The starting design was an antibody Fv modelled against an HTH domain-containing protein from Chitinophaga.

Target sequence: MTIDILYRLEHIDNLIRIKGTGTPDQLAHRLGMSRRSLFDYLNLMKEYGAPIKYCSHRQSYYYETEGRFMAMCTFKEEGEEINI

Starting design: VH: QVQLVESGGGVVRPGRSLRLSCAASGFTFSDDAMNWVRQAPGKGLEWVAYISNNGSRKYYRDSVKGRFTISRDDSKNTLYLQMNSLRTEDTAVYYCARDEAEETPSGRRFSYIDVWGLGTTVTVSS VL: DIVMTQSPLSLSVTPGEPASISCRSSQSLLLVGGTNSLDWYLQKPGHSPQLLIYLGSNRFSGVPDRFSGSGSGTEYTLKISRVEAEDVGVYYCMQDKSNPPTFGQGTKLEIK

Modelled complex:
């Protein structure tokens, strides 16, 4: 469950970076989810600062400014430095 | 005024075919995905099929896969459901319904089925 | 497929009194971004369904504020604060988190 979410976020990010998502319905199909679920993934990424836009001519999502979305789960022991 | 009007229903024997039509008016038909939803006599609602706004993606409930084909003709503002190899369990009122996708000013996207047609009745009996 | 179970299947309400309809899903309808993929519809006698509530708690345009949706995960409730004669019909919940979309079996609301 949680691992599937992180893989999906990474996959969406990769496709947006290369401008290869397709339309919302095509991207949802590729990811094996409903269009409504896809919109919610994209809304989550936007909430966390991803500058996602959609180009109807190109039929793809893209980032307005270059970057990548990073979703990570890490454990920190008390007093341990965080590795990024 | 946004409106959806179905037609093409009737009484047929099992194994025969029907084609349903859904005429759309009052909105830009090509902008929206569309659904077929059915309701057997005295029963609840059951989703049947979906088609994306440009027609590139189609989905069907398992019980109708291979028998039903959803399609659209945007030049005629019309949605279709071709129903082949009809069975008695396909007896229902068939509704077409618009799947509207909306964007908030903050850029959030979400969707909902907001406009339903009047329904057309399909009866499959021997 | 996600199974949607409504209760009660019918209820009779005195005009002006509240009504409450429950909907339970076989899987969580919570989306990754924190909204609930659960909609409510009303089908008045002789009419097609109409949207009341979308995404758990959002009232659709033109729906009176006496209608409210609540719940999360697998348990959802539609409340009508003061039932009116025009509220008669069958209420359906629907999930659209995963394909195929599925409906509850319906709850018939009648006036005493």
């Amino acid at each position: 469950m949680t691992i599937d979410i992180l893989y999906r976020l990474e996959h969406i990010d990769n496709l947006i970076r290369i401008k290869g998502t397709g339309t919302p319905d095509q991207l949802a199909h590729r990811l094996g989810m409903s269009r409504r679920s896809l919109f919610d993934y994209l809304n989550l990424m936007k909430e966390y600062g991803a500058p996602i836009k959609y180009c109807s001519h190109r039929q793809s999502y893209y980032y307005e400014t270059e970057g990548r979305f990073m979703a990570m789960c890490t454990f920190k022991e008390e007093g341990e430095e965080i590795n990024i | 005024q946004v409106q959806l009007v179905e037609s093409g229903g009737g009484v047929v024997r099992p194994g025969r075919s029907l084609r349903l039509s859904c005429a759309a008016s009052g909105f830009t038909f090509s902008d929206d995905a569309m659904n077929w939803v059915r309701q057997a006599p005295g029963k609840g609602l059951e989703w049947v099929a979906y088609i994306s706004n440009n027609g590139s993606r189609k989905y069907y409930r398992d019980s109708v896969k291979g028998r039903f084909t959803i399609s659209r003709d945007d030049s005629k503002n019309t949605l279709y459901l071709q129903m082949n190899s009809l069975r008695t369990e396909d007896t229902a009122v068939y509704y077409c319904a618009r799947d509207e996708a909306e964007e908030t000013p903050s850029g959030r996207r979400f969707s909902y089925i907001d406009v339903w047609g009047l329904g057309t009745t399909v009866t499959v009996s021997s | 497929d996600i199974v949607m179970t409504q209760s009660p299947l019918s209820l009779s309400v005195t005009p002006g009194e509240p009504a409450s309809i429950s909907c339970r899903s076989s899987q969580s309808l919570l989306l990754v971004g924190g909204t609930n993929s659960l909609d409510w519809y009303l089908q008045k006698p002789g009419h097609s369904p109409q949207l009341l509530i979308y995404l758990g708690s959002n009232r659709f345009s033109g729906v009176p504020d006496r209608f409210s949706g609540s719940g999360s995960g697998t348990e959802y409730t539609l409340k009508i604060s003061r039932v009116e004669a025009e509220d008669v019909g069958v209420y359906y919940c629907m999930q659209d988190k995963s394909n195929p979309p599925t409906f509850g079996q319906g709850t018939k609301l009648e006036i005493k």

No affinities or structures were measured, so every pose, contact and binding outcome here is a prediction. Residues are numbered sequentially along each chain, not by an antibody scheme.

The Fv sat across a mostly helical face of the target. Heavy CDR-H2 lay against target Asp25, Gln26 and His29, while heavy CDR-H3 followed the helix from target Arg35 past Phe39 and Asn43 to Lys46. The light chain met the same helix around target Arg36 and Asp40, with light Asp39 forming a salt bridge to the arginine.

## Step 1: heavy R108P

Heavy Arg108, in CDR-H3, rested against target Asn43. With proline in its place, the variant was predicted to bind more weakly, and the starting design remained the parent. The variant could not be placed reliably, so its contacts were unknown. Proline restricts the backbone and lacks an amide hydrogen, which may have disturbed a stretch where both neighbours made backbone hydrogen bonds with the target.

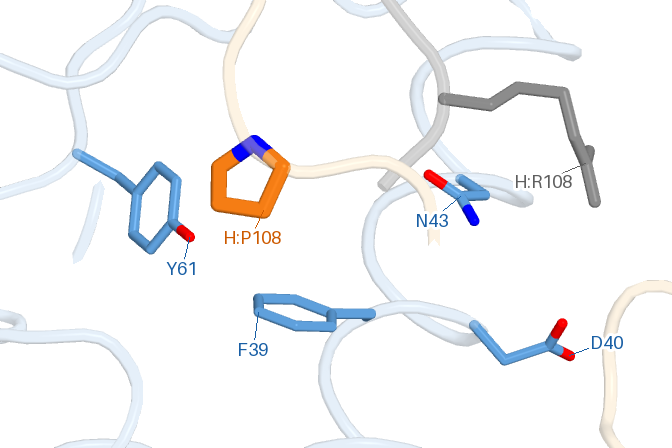
Heavy R108P laid onto the parent's pose, with the old side chain in gray, the new one in orange, and target Phe39, Asp40, Asn43 and Tyr61 in blue. In every panel, a dashed line is a polar contact in that particular model; the discussion ignores those that don't recur across predictions.

## Step 2: heavy S56V

Heavy Ser56, in CDR-H2, only grazed target Gln26. Valine left predicted binding about the same and was not kept. Its contact with the glutamine was just as marginal, suggesting that neither side chain contributed much at this edge of the interface.

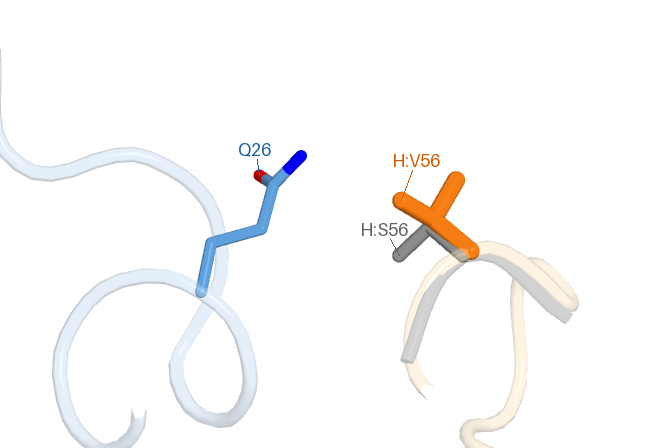
Heavy S56V beside target Gln26.

## Step 3: heavy R109I

Heavy Arg109, in CDR-H3, lay against target Phe39 and made a backbone hydrogen bond with target Asn43. The isoleucine variant was predicted to bind more tightly and became the parent.

Isoleucine preserved both contacts. Elsewhere, heavy Glu103 gained a salt bridge to target Lys46, and light Asp96 lost a backbone hydrogen bond with target Ser34. Since the local contacts were unchanged, the benefit may have come from removing a long, positively charged side chain near target Lys46.

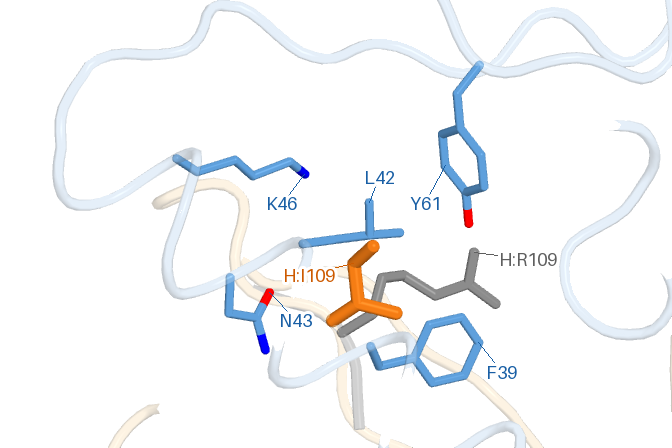
Heavy R109I among target Phe39, Leu42, Asn43, Lys46 and Tyr61.

## Step 4: heavy R57V

In CDR-H2, heavy Arg57 stretched over target Asp25, Gln26 and His29, hydrogen bonding to the histidine. Replacing it with valine gave a design predicted to bind far more tightly, and the mutation was carried forward.

Valine touched the same residues without the hydrogen bond. Heavy Tyr59 now bonded to target His29 instead, and heavy Ile109 reached target Leu42. A compact side chain probably covered this helical surface at less cost than a flexible arginine, and may have made room for the tyrosine.

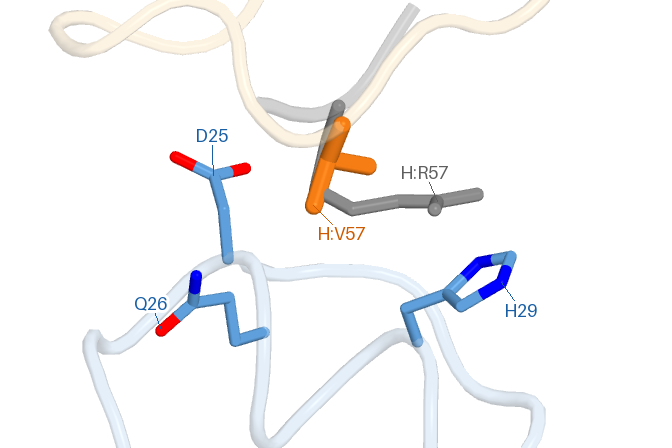
Heavy R57V against target Asp25, Gln26 and His29.

## Step 5: heavy I109S

The parent's heavy Ile109 contacted target Phe39 and Leu42, with a backbone hydrogen bond to target Asn43. Serine made no appreciable difference to predicted binding, so isoleucine stayed. Only the leucine contact was lost, while heavy Tyr59 settled against target His29. That a small polar residue did as well suggests that step 3 owed more to losing arginine than to gaining a hydrophobic group.

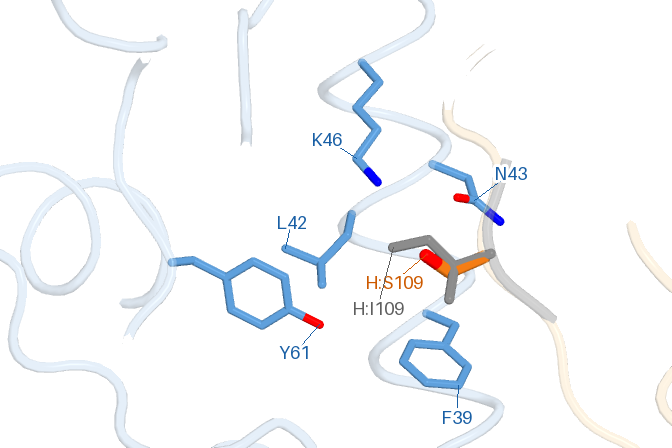
Heavy I109S with target Phe39, Leu42 and Asn43 nearby.

## Step 6: heavy I109T

Threonine, branched like isoleucine but shorter and more polar, next replaced heavy Ile109 beside target Phe39, Leu42 and Asn43. Predicted binding was essentially level, and the parent stood. Threonine held the phenylalanine contact and the backbone bond but missed the leucine, and heavy Tyr59 again leaned on target His29. The salt bridge from heavy Glu103 to target Lys46 disappeared, apparently at little cost.

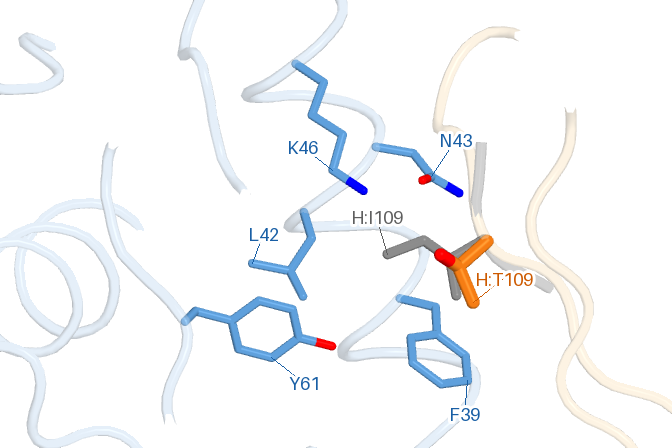
Heavy I109T facing target Phe39, Leu42, Asn43 and Lys46.

## Step 7: heavy G107L

Heavy Gly107, in CDR-H3, made a backbone hydrogen bond with target Lys46. The leucine variant was predicted to bind more weakly and was set aside. The bond survived, but heavy Ile109 lost touch with target Leu42. Glycine allows backbone angles that other residues resist, so leucine may have strained the loop. The lost contact alone was an unlikely cause, having been dispensable in steps 5 and 6.

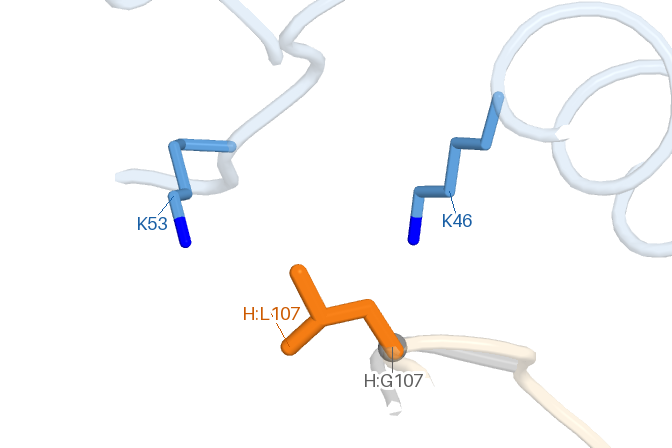
Heavy G107L near target Lys46 and Lys53.

## Step 8: heavy S111I + light V32S

Heavy Ser111, in CDR-H3, touched target Phe39 and made a backbone hydrogen bond with target Arg36. Light Val32, in CDR-L1, nestled among target Ile5, Asp40, Tyr41 and Leu44, with a backbone bond to the aspartate. With isoleucine and serine in their respective places, the design was predicted to bind far more weakly, and neither was kept.

Both backbone bonds persisted, but light Ser32 otherwise met only target Tyr41. Heavy Ile111 pressed against target Arg35, Arg36 and Phe39. Heavy Tyr50 and light Leu31 gained contacts with those arginines, while heavy Asp99 lost its backbone bond with target Arg35, heavy Ala101 left target Phe39, and the heavy Glu103 salt bridge broke. Crowding on the heavy side and lost hydrophobic contact on the light side were both plausible, and this step could not separate them.

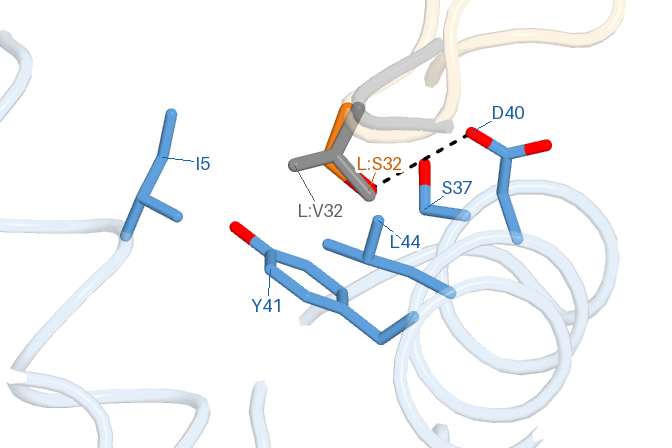
Light V32S among target Ile5, Ser37, Asp40, Tyr41 and Leu44.

## Step 9: heavy I109V

Valine shortened heavy Ile109 by one carbon where it met target Phe39, Leu42 and Asn43. The variant was predicted to bind about as tightly as the parent, which was retained. The leucine contact and the heavy Glu103 salt bridge were lost, and light Asp96 regained its backbone bond with target Ser34. Isoleucine, serine, threonine and valine thus fared alike, all keeping the phenylalanine contact and the backbone bond to the asparagine.

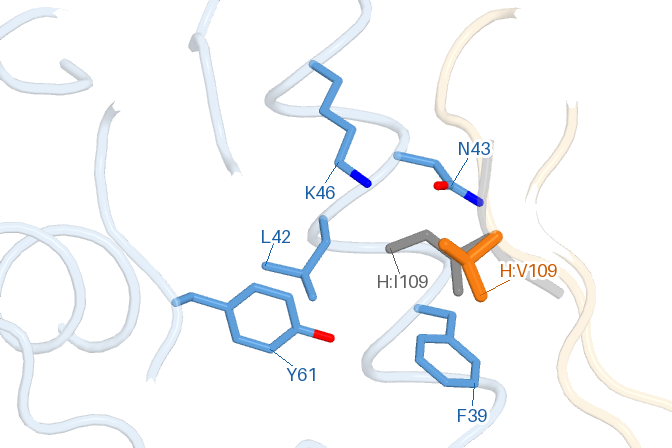
Heavy I109V alongside target Phe39, Leu42 and Asn43.

## Step 10: heavy D99T

Heavy Asp99, at the base of CDR-H3, held target Arg35 through a salt bridge and a backbone hydrogen bond. Threonine yielded a design predicted to bind more weakly, so aspartate stayed.

Threonine scarcely reached the arginine. Heavy Glu103 and Ile109 also parted from target Lys46 and Leu42, and light Asp96 bonded to target Ser34. Those same shifts had been harmless in step 9, pointing to the lost hold on target Arg35 as the likely cause.

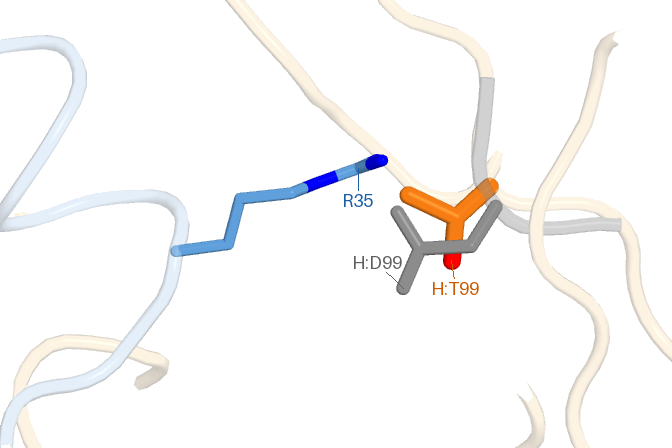
Heavy D99T next to target Arg35.

## Step 11: heavy N54D + heavy F110I

Heavy Asn54, in CDR-H2, skimmed target Thr23, Gln26 and Gln59, and heavy Phe110, in CDR-H3, just brushed target Phe39. Changed to aspartate and isoleucine together, they gave a variant predicted to bind more tightly, which became the parent.

Both new residues remained peripheral, but heavy Arg108 gained a salt bridge to target Asp40. A small adjustment of CDR-H3 might have been responsible, although the mutated residues' own contacts did not explain the gain, and neither mutation could be credited alone.

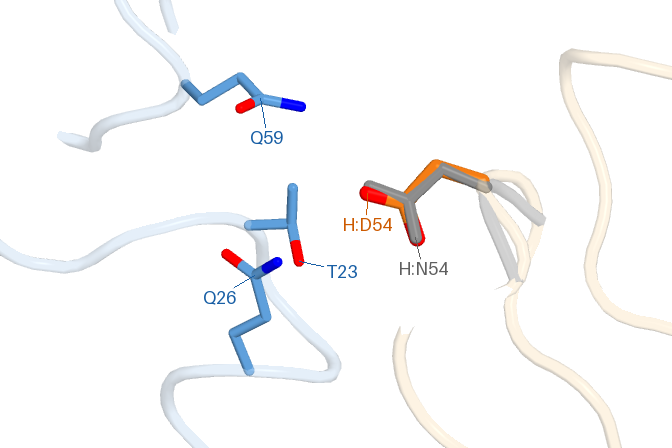
Heavy N54D near target Thr23, Gln26 and Gln59.

## Step 12: heavy S52K

Heavy Ser52, in CDR-H2, sat against target Asp25. With lysine there, the Fv was predicted to bind far more weakly, and the mutation was dropped. No dependable model of the complex emerged. Lysine could in principle pair with the aspartate, but there was probably too little room for so long a side chain.

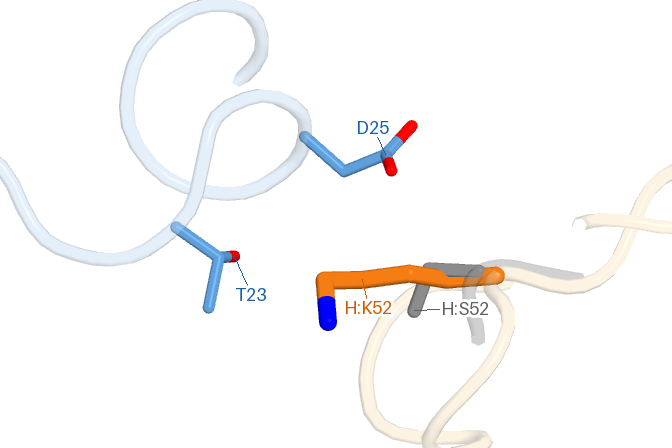
Heavy S52K with target Thr23 and Asp25.

## Step 13: heavy D54E

Heavy Asp54, at the fringe of target Thr23, Gln26 and Gln59, was lengthened to glutamate. Predicted binding hardly moved, and the parent was unchanged. Glutamate lay against target Thr23 and hydrogen bonded to it, and heavy Arg108 added a salt bridge to target Glu47. However, the new carboxylate also approached target Asp25, and repulsion may have cancelled those gains.

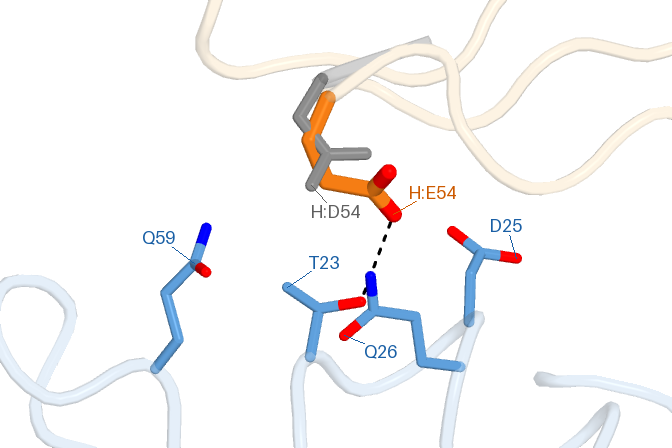
Heavy D54E beside target Thr23, Asp25, Gln26 and Gln59.

## Step 14: heavy S111W

Tryptophan replaced heavy Ser111, which adjoined target Phe39 and shared a backbone hydrogen bond with target Arg36. This design was predicted to bind far more weakly and went no further.

The ring contacted both residues, but the backbone bond was gone. Heavy Arg108 lost its salt bridge to target Asp40, and light Val32 no longer nestled against target Asp40 or Leu44. A new salt bridge from light Asp96 to target Arg36 did not compensate. The bulk probably pushed both chains out of position, which would also fit crowding at this site in step 8.

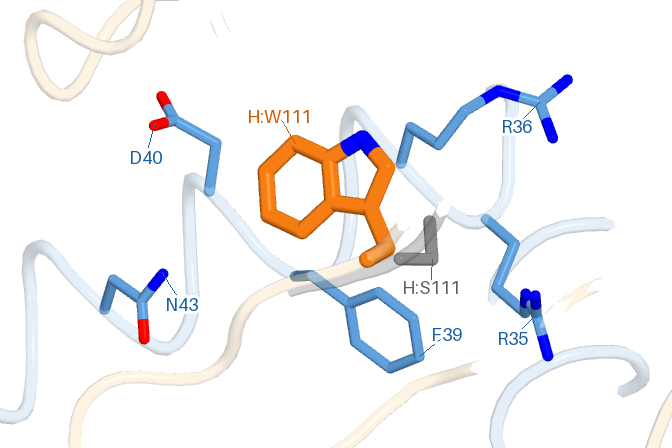
Heavy S111W among target Arg35, Arg36, Phe39, Asp40 and Asn43.

## Step 15: heavy D99N

Heavy Asp99, with its salt bridge and backbone bond to target Arg35, was changed to the neutral asparagine. Predicted binding was comparable, and the parent kept aspartate. Asparagine preserved the backbone bond and replaced the salt bridge with a hydrogen bond. Set beside threonine in step 10, this suggested that shape and hydrogen bonding mattered more here than charge.

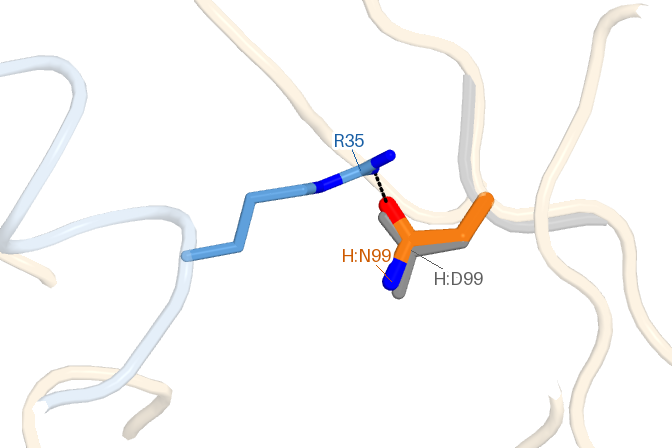
Heavy D99N facing target Arg35.

## Step 16: light L38I

Light Leu38, in CDR-L1, made only glancing contact with target Arg36. The isoleucine variant was predicted to bind much as the parent did and was not adopted. The contact stayed slight, so this conservative exchange probably changed little that the target encountered.

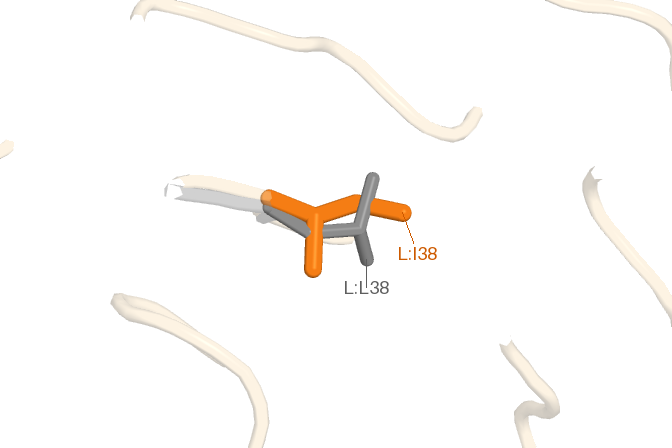
Light L38I, with no target residue close enough to be drawn.

## The final design and what the target favored

The best design in the series was the parent from step 11, carrying heavy N54D + R57V + R109I + F110I and an unchanged light chain. It was predicted to bind far more tightly than the start, with a confidently modelled interface.

Final design: VH: QVQLVESGGGVVRPGRSLRLSCAASGFTFSDDAMNWVRQAPGKGLEWVAYISNDGSVKYYRDSVKGRFTISRDDSKNTLYLQMNSLRTEDTAVYYCARDEAEETPSGRIISYIDVWGLGTTVTVSS VL: DIVMTQSPLSLSVTPGEPASISCRSSQSLLLVGGTNSLDWYLQKPGHSPQLLIYLGSNRFSGVPDRFSGSGSGTEYTLKISRVEAEDVGVYYCMQDKSNPPTFGQGTKLEIK

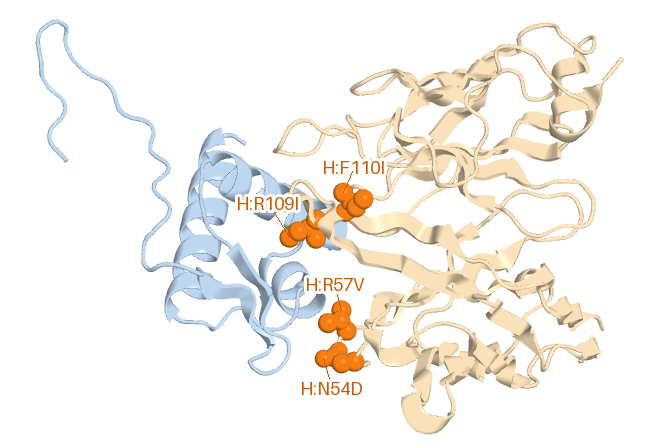
The whole final complex, with the target in pale blue, the binder in pale orange, and side chains that differ from the start as orange spheres.

The predictions favored a binder that held the helix from target Arg35 to Lys46 with both chains. Heavy position 99 needed to bond to target Arg35, which aspartate or asparagine could do. Heavy 109, beside target Phe39, suited small to medium uncharged residues, with isoleucine preferred to arginine. The loop did best keeping heavy Gly107, Arg108 and the small Ser111. On the light chain, Asp39 paired with target Arg36 and Val32 covered a hydrophobic patch, though neither was tested alone.

Against target Asp25, Gln26 and His29, the predictions favored compact side chains: valine at heavy 57 and serine at heavy 52. They argued against bulk at heavy 52, 107 and 111, proline at heavy 108 and threonine at heavy 99. Extra contacts, even salt bridges, did not reliably tighten predicted binding when they came with crowding or a nearby like charge.